# Editing a nanobody against the PARP2 catalytic domain

The target is the catalytic domain of human poly [ADP-ribose] polymerase 2 (PARP2): HPLDQHYRNLHCALRPLDHESYEFKVISQYLQSTHAPTHSDYTMTLLDLFEVEKDGEKEAFREDLHNRMLLWHGSRMSNWVGILSHGLRIAPPEAPITGYMFGKGIYFADMSSKSANYCFASRLKNTGLLLLSEVALGQCNELLEANPKAEGLLQGKHSTKGLGKMAPSSAHFVTLNGSTVPLGPASDTGILNPDGYTLNYNEYIVYNPNQVRMRYLLKVQFNFLQLW

The starting nanobody, numbered sequentially along its chain: EVQLVESGGGLVKPGGSLRLSCAASGFAFNEYALAWFRQAPGKEREFVSAISAGGSTDYADSVKGRFTISRDNAKNSLYLQMNSLRAEDTAVYYCARVMGPIPTSDEEYYVYWGQGTLVTVSS

Modelled complex:
């Protein structure tokens, strides 16, 4: 069947998860509890959850790095065949650097709605996909403000963390399959910046695809506020 | 509730200038991209200009060099400065917001819209 051939050409196994499974319940809680208060003009309904196994990612993954977290990534519907076929990739050198707050890397969030804001859902096409990846962050280089040259500042560290004013509390963190899941609700981080914050919420950037292993794909429905 | 309210439209002679404003409320303005679209009588609505949450700007070719989009996050306001106006700029101008920080020229992805403000460029 032609659709079976397209699926096989992804080189990526997708296995639906039972709505009563432990993984579904943890990920549903992660989705809902990390919906940011500044993104309250929509809600999300988890429609389906798939476990993802991309050929070759487990073997390439930097299992030697510590600080492994399950983190969000969102993208347009049109990008998902490419993402599943090739994995999450760094923008090519010829792509403009503008708009990359911390340079050309792979960007993740610990707030579900921060990543969902990249799905480009519409009122007519009100479904989207979110990805959870295991990300081997190692030691983070923590920045309070944008720096497009952040990769050059790592000095032996393994990732960049843009520090937000609000973040999930470690008091709520759980572990799923060896990775930290930063469950919400988010709370004030207490970090003071005399020049103000550039970020409301954390942003995590890695610069090598071998620090990422795609693990879960969520199908979500966006419920936008009625204007009248 | 999310609201976008345009103002500043009116009648202007060719070569003239107008500044449109869009007052926003009900959301964290600084986290979102916003755009201006316009619709001339009998035509499809078309993209004019957009500004990302981070301040990067984009313009339709027909207005580049004449129009300037800007935002004031302290006032929750989006602006469009329109210079060297032409008859073909006559349209209802709409302020619109996407669901996130990155804009697009495709109107389908704008989930919140203002009511529009009429700009007429005529002798």

All structures and binding effects described here are predicted by computation, and none has been measured.

1. A28→T/T104→Q/Y109→Q scores far below the starting design, which is the initial reference and remains so. In CDR1, T28 rests on target T38 as alanine did. In CDR3, Q104 adds a hydrogen bond to target R76, but Q109 gives up the tyrosine's packing against target F120 and S122, and binder I102 leaves target Y118 and F120. Poorer coverage of these aromatic rings is a plausible cause, though no single edit can be blamed.

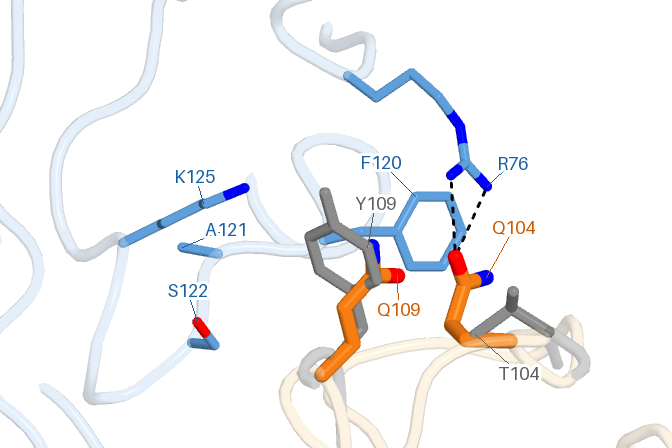
Y109→Q and T104→Q near target R76, F120 and S122, with old side chains in gray, new ones in orange and target residues in blue. Dashes in these pictures mark polar contacts in a single prediction; only those that persist from model to model count as bonds in the text.

2. M99→Y/V111→Q/Y112→F, all in CDR3, is predicted to diminish binding greatly. In the reference, M99 nestles among target Y42, F120, F222 and F224, V111 also touches F224, and Y112 hydrogen-bonds to the target backbone. The variant has no reliable placement on the target, so the loss cannot be traced to particular contacts.

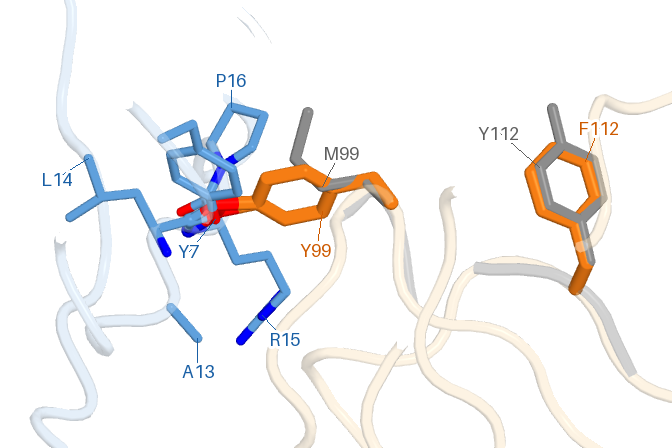
M99→Y and Y112→F, with the old binder laid onto the new pose, near target Y7, L14 and R15.

3. With P101→M/E108→Q/Y109→I, the modelled interaction gets much weaker. These CDR3 edits remove a proline lying against target N117 and Y118, a charge paired with target K125, and a ring resting on target F120. The binding geometry is again uncertain, leaving the role of each replacement unknown.

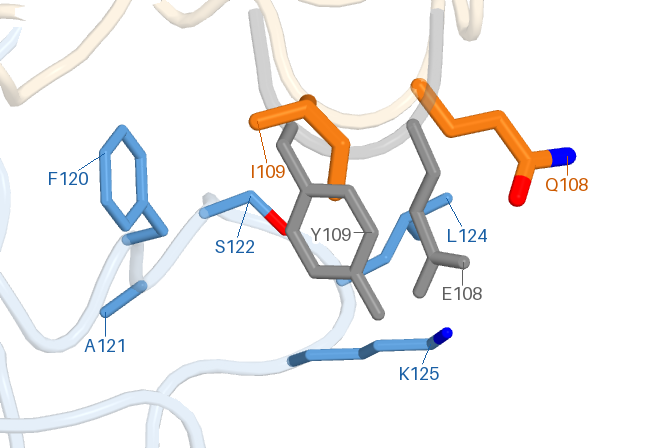
E108→Q and Y109→I beside target F120, S122 and K125.

4. I102→Y, in CDR3, is inferior to the reference by the score. Isoleucine touches both Y118 and F120 of the target, whereas tyrosine reaches only Y118. Binder E108 also loses its hydrogen bond to target S122 and its salt bridge to target K125, suggesting that the larger ring changes how the loop sits.

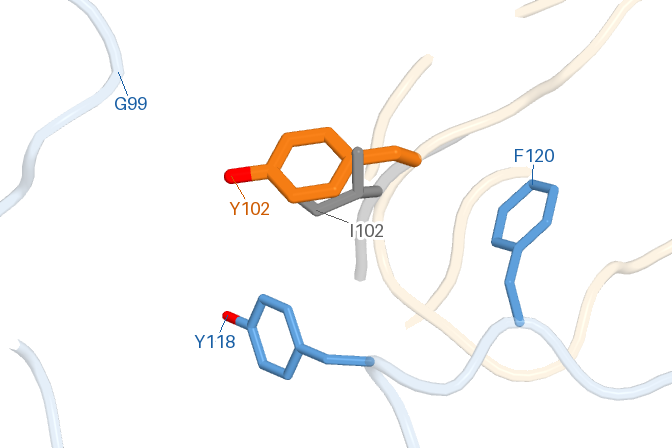
I102→Y with target G99, Y118 and F120.

5. T104→S scores level with the reference and is not kept. Without threonine's methyl group, this CDR3 residue only grazes target F120. New contacts form elsewhere, including a hydrogen bond from binder S56 to the backbone of target G99, and may make up the difference.

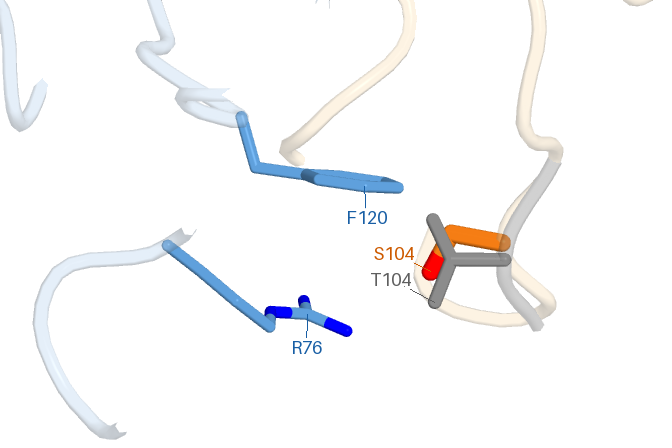
T104→S beside target R76 and F120.

6. P103→Y leaves predicted binding essentially unchanged, and the reference stands. Proline and tyrosine alike make only marginal contact with target F120, so this CDR3 position seems to offer an aromatic ring little to lean on.

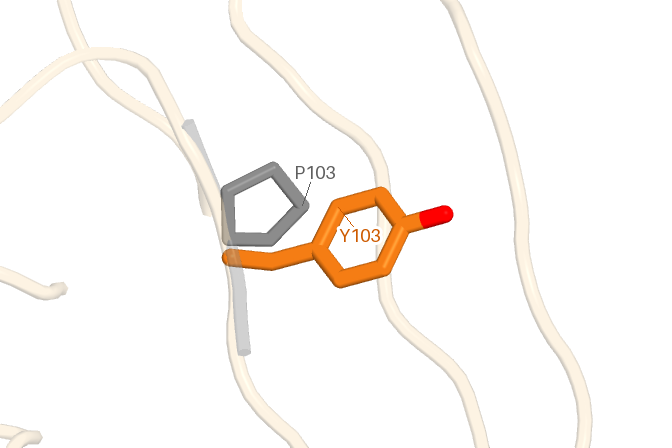
P103→Y, with no target residue near enough to be drawn.

7. I102→E/D106→E/Y109→L is predicted to boost binding and becomes the reference. Within CDR3, E102 still lies against target Y118 and F120, while L109 keeps F120 but lets go of target S122. E106, one methylene longer than the aspartate that had no stable partner, forms a salt bridge with target R76. That extra reach is an appealing explanation, but the edit is not tested alone.

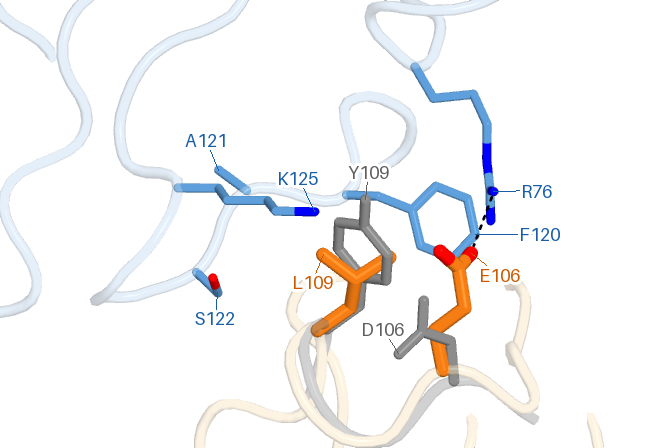
Y109→L and D106→E with target R76, F120, S122 and K125.

8. L109→Y makes no appreciable difference to the score, so leucine stays. The restored tyrosine touches target F120 and hydrogen-bonds to target K125, while binder E102 slips off F120. Since either side chain serves at 109, the gain in variant 7 probably comes from one or both of the glutamates.

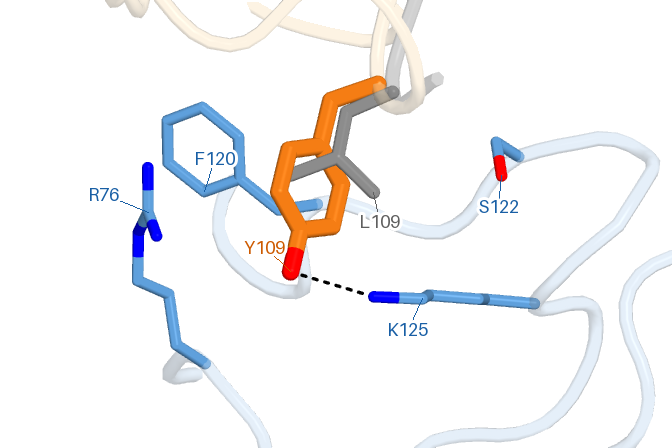
L109→Y near target R76, F120, S122 and K125.

9. P103→L scores slightly above the reference and is carried forward. Leucine, like proline, hardly reaches target F120, so direct contact does not explain the small gain. Elsewhere, binder V111 settles against target R123 and binder V2 loses a hydrogen bond to target Q226, which may reflect a subtle adjustment of the fit.

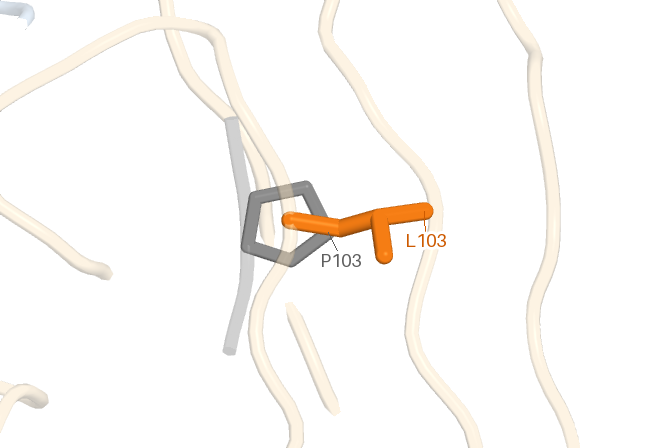
P103→L, with no target residue within drawing distance.

10. After G54→R, in CDR2, the modelled interaction is about as strong as before, and the edit is set aside. Arginine reaches target M101, whereas glycine had no lasting contact. The cost of ordering a long, flexible side chain may cancel what this added contact offers.

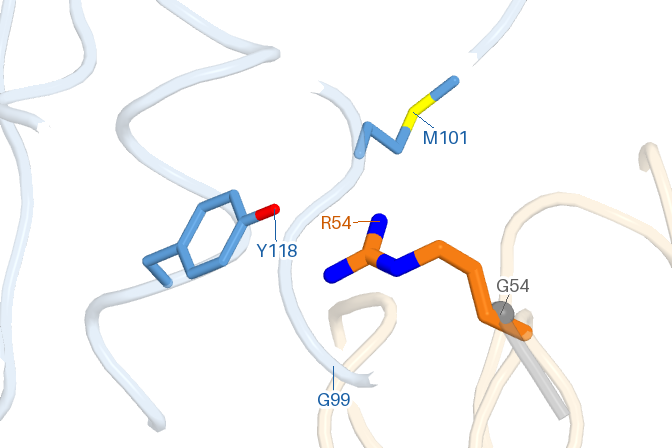
G54→R with target G99, M101 and Y118.

11. M99→Y is on a par with the reference by the score, so methionine is retained. Tyrosine occupies the same aromatic-lined pocket and adds hydrogen bonds to the backbone of target F120 and A121, but binder V111 loses its packing against target R123 and F224. The gains and losses appear to balance. This also suggests that tyrosine alone does not account for variant 2, although the surrounding sequence now differs.

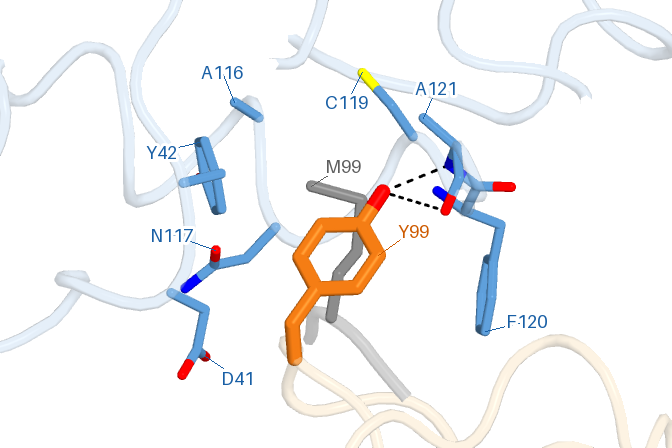
M99→Y among target Y42, N117, F120 and A121.

12. Y32→L/R97→H/L103→Y is far inferior by the score. In CDR1, leucine cannot reproduce the hydrogen bond from Y32 to the backbone of target T38. In CDR3, the shorter, mostly neutral histidine loses the salt bridge from R97 to target D41. Tyrosine at 103 was harmless in variant 6, so suspicion falls on the other two edits, whose effects cannot be separated.

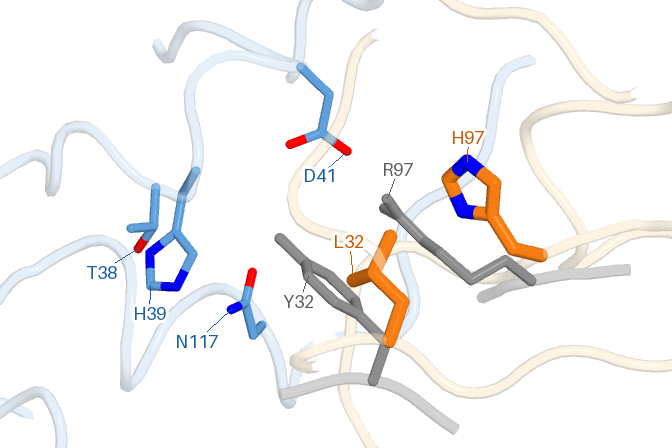
Y32→L and R97→H near target T38, H39 and D41.

13. A28→H, in CDR1, is predicted to diminish binding. Histidine touches target T38 just as alanine does, so the local contact gives no explanation. Further away, binder E102 replaces E106 as the partner of target R76, and binder Y112 loses its hydrogen bond to the backbone of target D41. The added bulk may be nudging the wider interface.

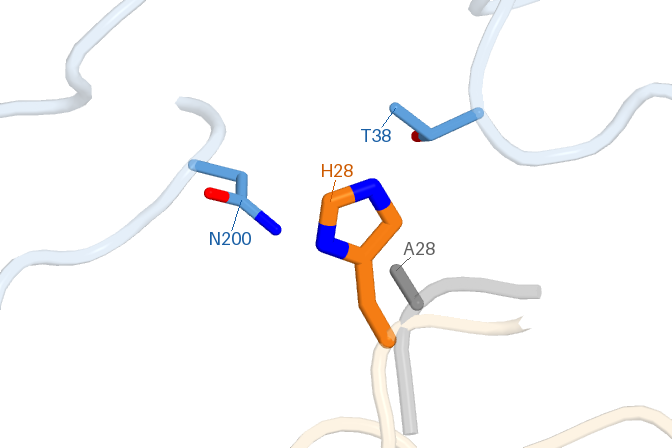
A28→H beside target T38 and N200.

14. With M99→W, the modelled interaction gets weaker. Tryptophan contacts only target D41 and F224, abandoning methionine's contacts with target Y42, N117, F120, A121 and F222. Given that tyrosine fits, the pocket seems able to take a single ring but not the broader indole.

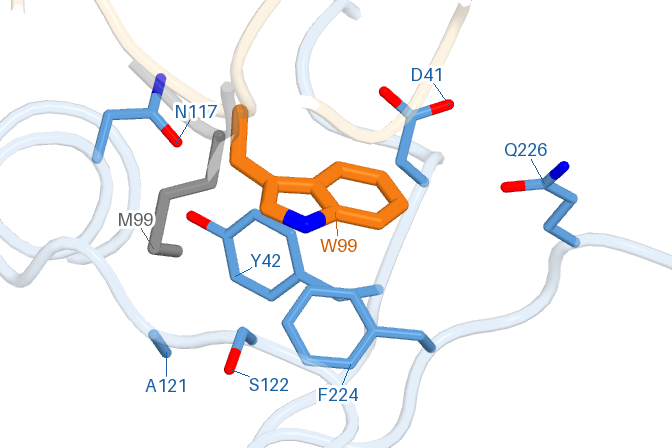
M99→W with target D41, Y42, N117 and F224.

15. M99→I scores about the same as the reference, which stays in place. Isoleucine keeps target F120, A121, F222 and F224, though it falls short of Y42 and N117. Taken together, the edits at 99 suggest that fitting into the hydrophobic part of the pocket matters more than the exact side chain.

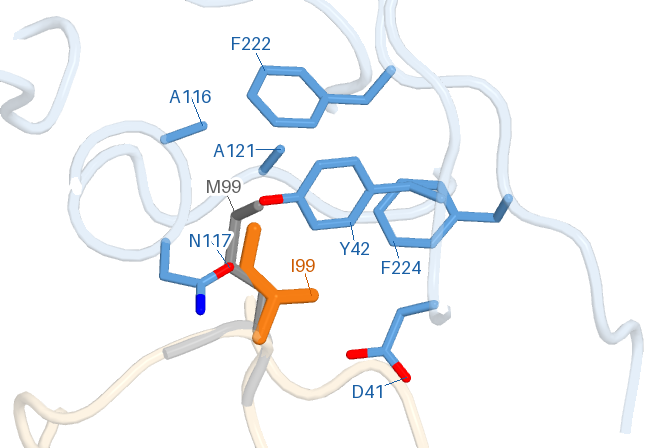
M99→I among target Y42, A121, F222 and F224.

16. P101→G is predicted to diminish binding sharply. The proline ring sits against target N117 and Y118, whereas glycine makes no persistent contact, and binder M99 loses touch with N117 as well. Glycine also frees a backbone that proline restrains, so the edit probably costs both packing and loop shape.

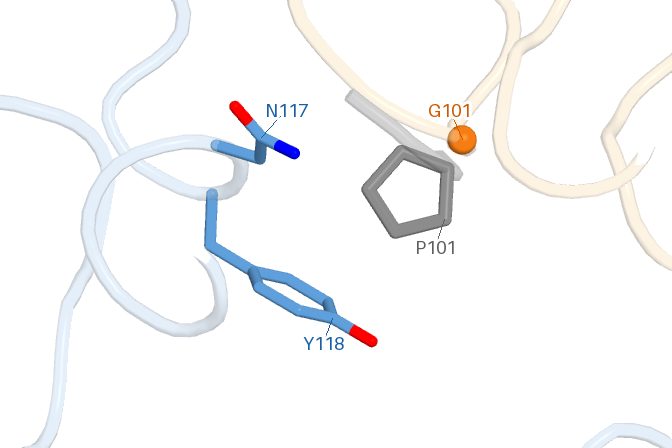
P101→G beside target N117 and Y118.

17. P101→M scores far below the reference. Methionine merely brushes target Y118 and F120, while binder E102 comes away from Y118 and binder L109 from F120. Neither a minimal residue nor a long hydrophobic one replaces proline, which points to a need for its compact, rigid ring. This edit may also have contributed to the result of variant 3.

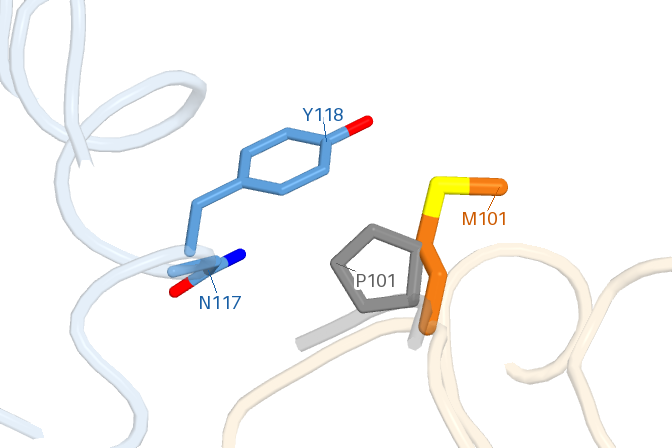
P101→M with target N117 and Y118.

18. For V98→I/G100→L/L103→V, in CDR3, the modelled interaction gets much weaker. I98 gains contact with target F120 and L100 with target Y118 and F120, while V103 has no stable partner. However, the nanobody shifts on the target, and its M99 loses target F120, A121 and F222. A side chain at 100 may pry the loop from the pocket, although these edits are only tested together.

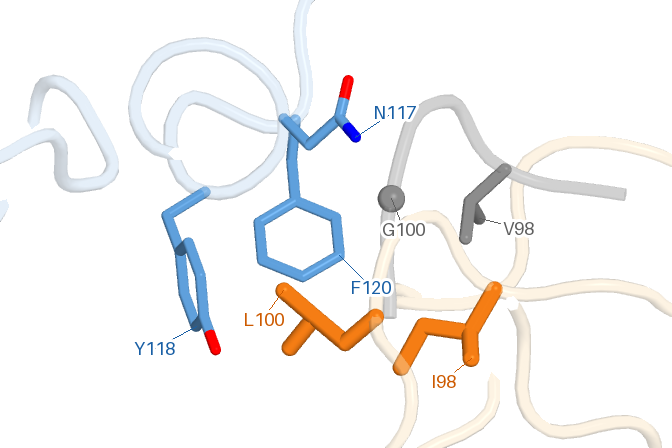
G100→L and V98→I near target N117, Y118 and F120.

19. V111→L is superior by the score and becomes the reference. This CDR3 residue keeps its backbone hydrogen bond to target R123 and its contact with target F224, but no longer lies against target S122 and R123. The longer leucine may meet the F224 ring more snugly, though it gains no new partner that would explain the improvement.

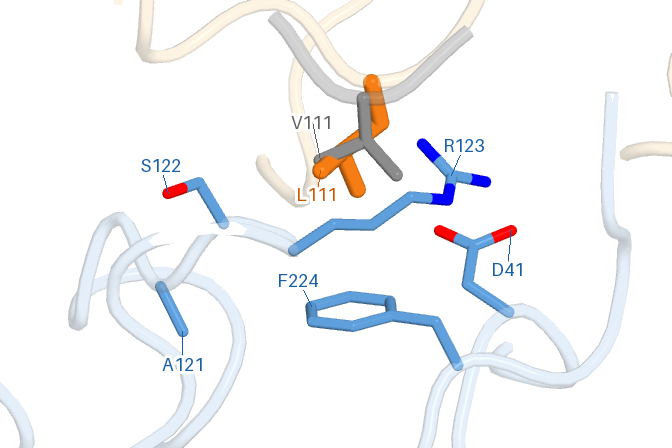
V111→L with target S122, R123 and F224.

The best design overall is variant 19, which carries I102→E/P103→L/D106→E/Y109→L/V111→L, all in CDR3. It scores far above the start, and its interface is predicted with confidence.

Its sequence is: EVQLVESGGGLVKPGGSLRLSCAASGFAFNEYALAWFRQAPGKEREFVSAISAGGSTDYADSVKGRFTISRDNAKNSLYLQMNSLRAEDTAVYYCARVMGPELTSEEELYLYWGQGTLVTVSS

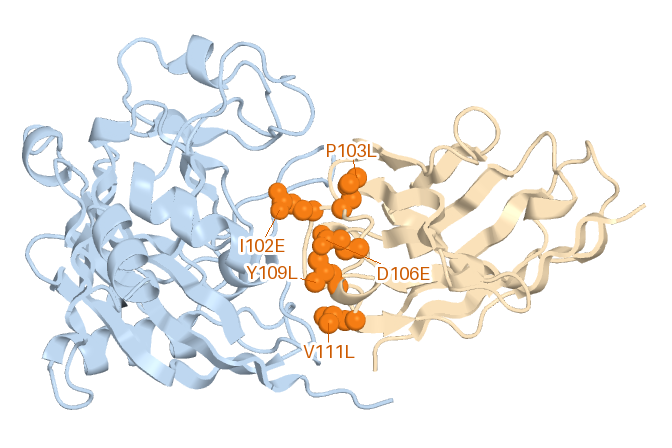
The whole final complex, with the target in pale blue, the binder in pale orange and side chains that differ from the start as orange spheres.

The predictions favor a binder whose CDR3 covers the aromatic surface formed by target Y118, F120, F222 and F224. Binder position 99 needs a largely hydrophobic side chain that fits the pocket, with methionine, isoleucine and tyrosine scoring alike. Proline is strongly preferred at 101. Leucine or tyrosine suits 109 against target F120, and leucine scores above valine at 111 against target F224. Position 103 is tolerant, with a slight edge for leucine.

Around this core, the favored designs keep polar links from binder E31 and Y32 to the target's T38 loop, and from binder R97 and Y112 to target D41. They also carry glutamates at 102 and 106, the latter paired with target R76. Support for these polar residues comes from modelled contacts and combined edits, so their individual worth is less certain.

The predictions argue against tryptophan at 99, glycine or methionine at 101, tyrosine at 102 and histidine at 28. They also suggest caution about adding bulk at 98 and 100 or removing Y32 and R97 together. An extra contact is no guarantee of stronger predicted binding, especially when it comes at the expense of the packing around target Y118 and F120.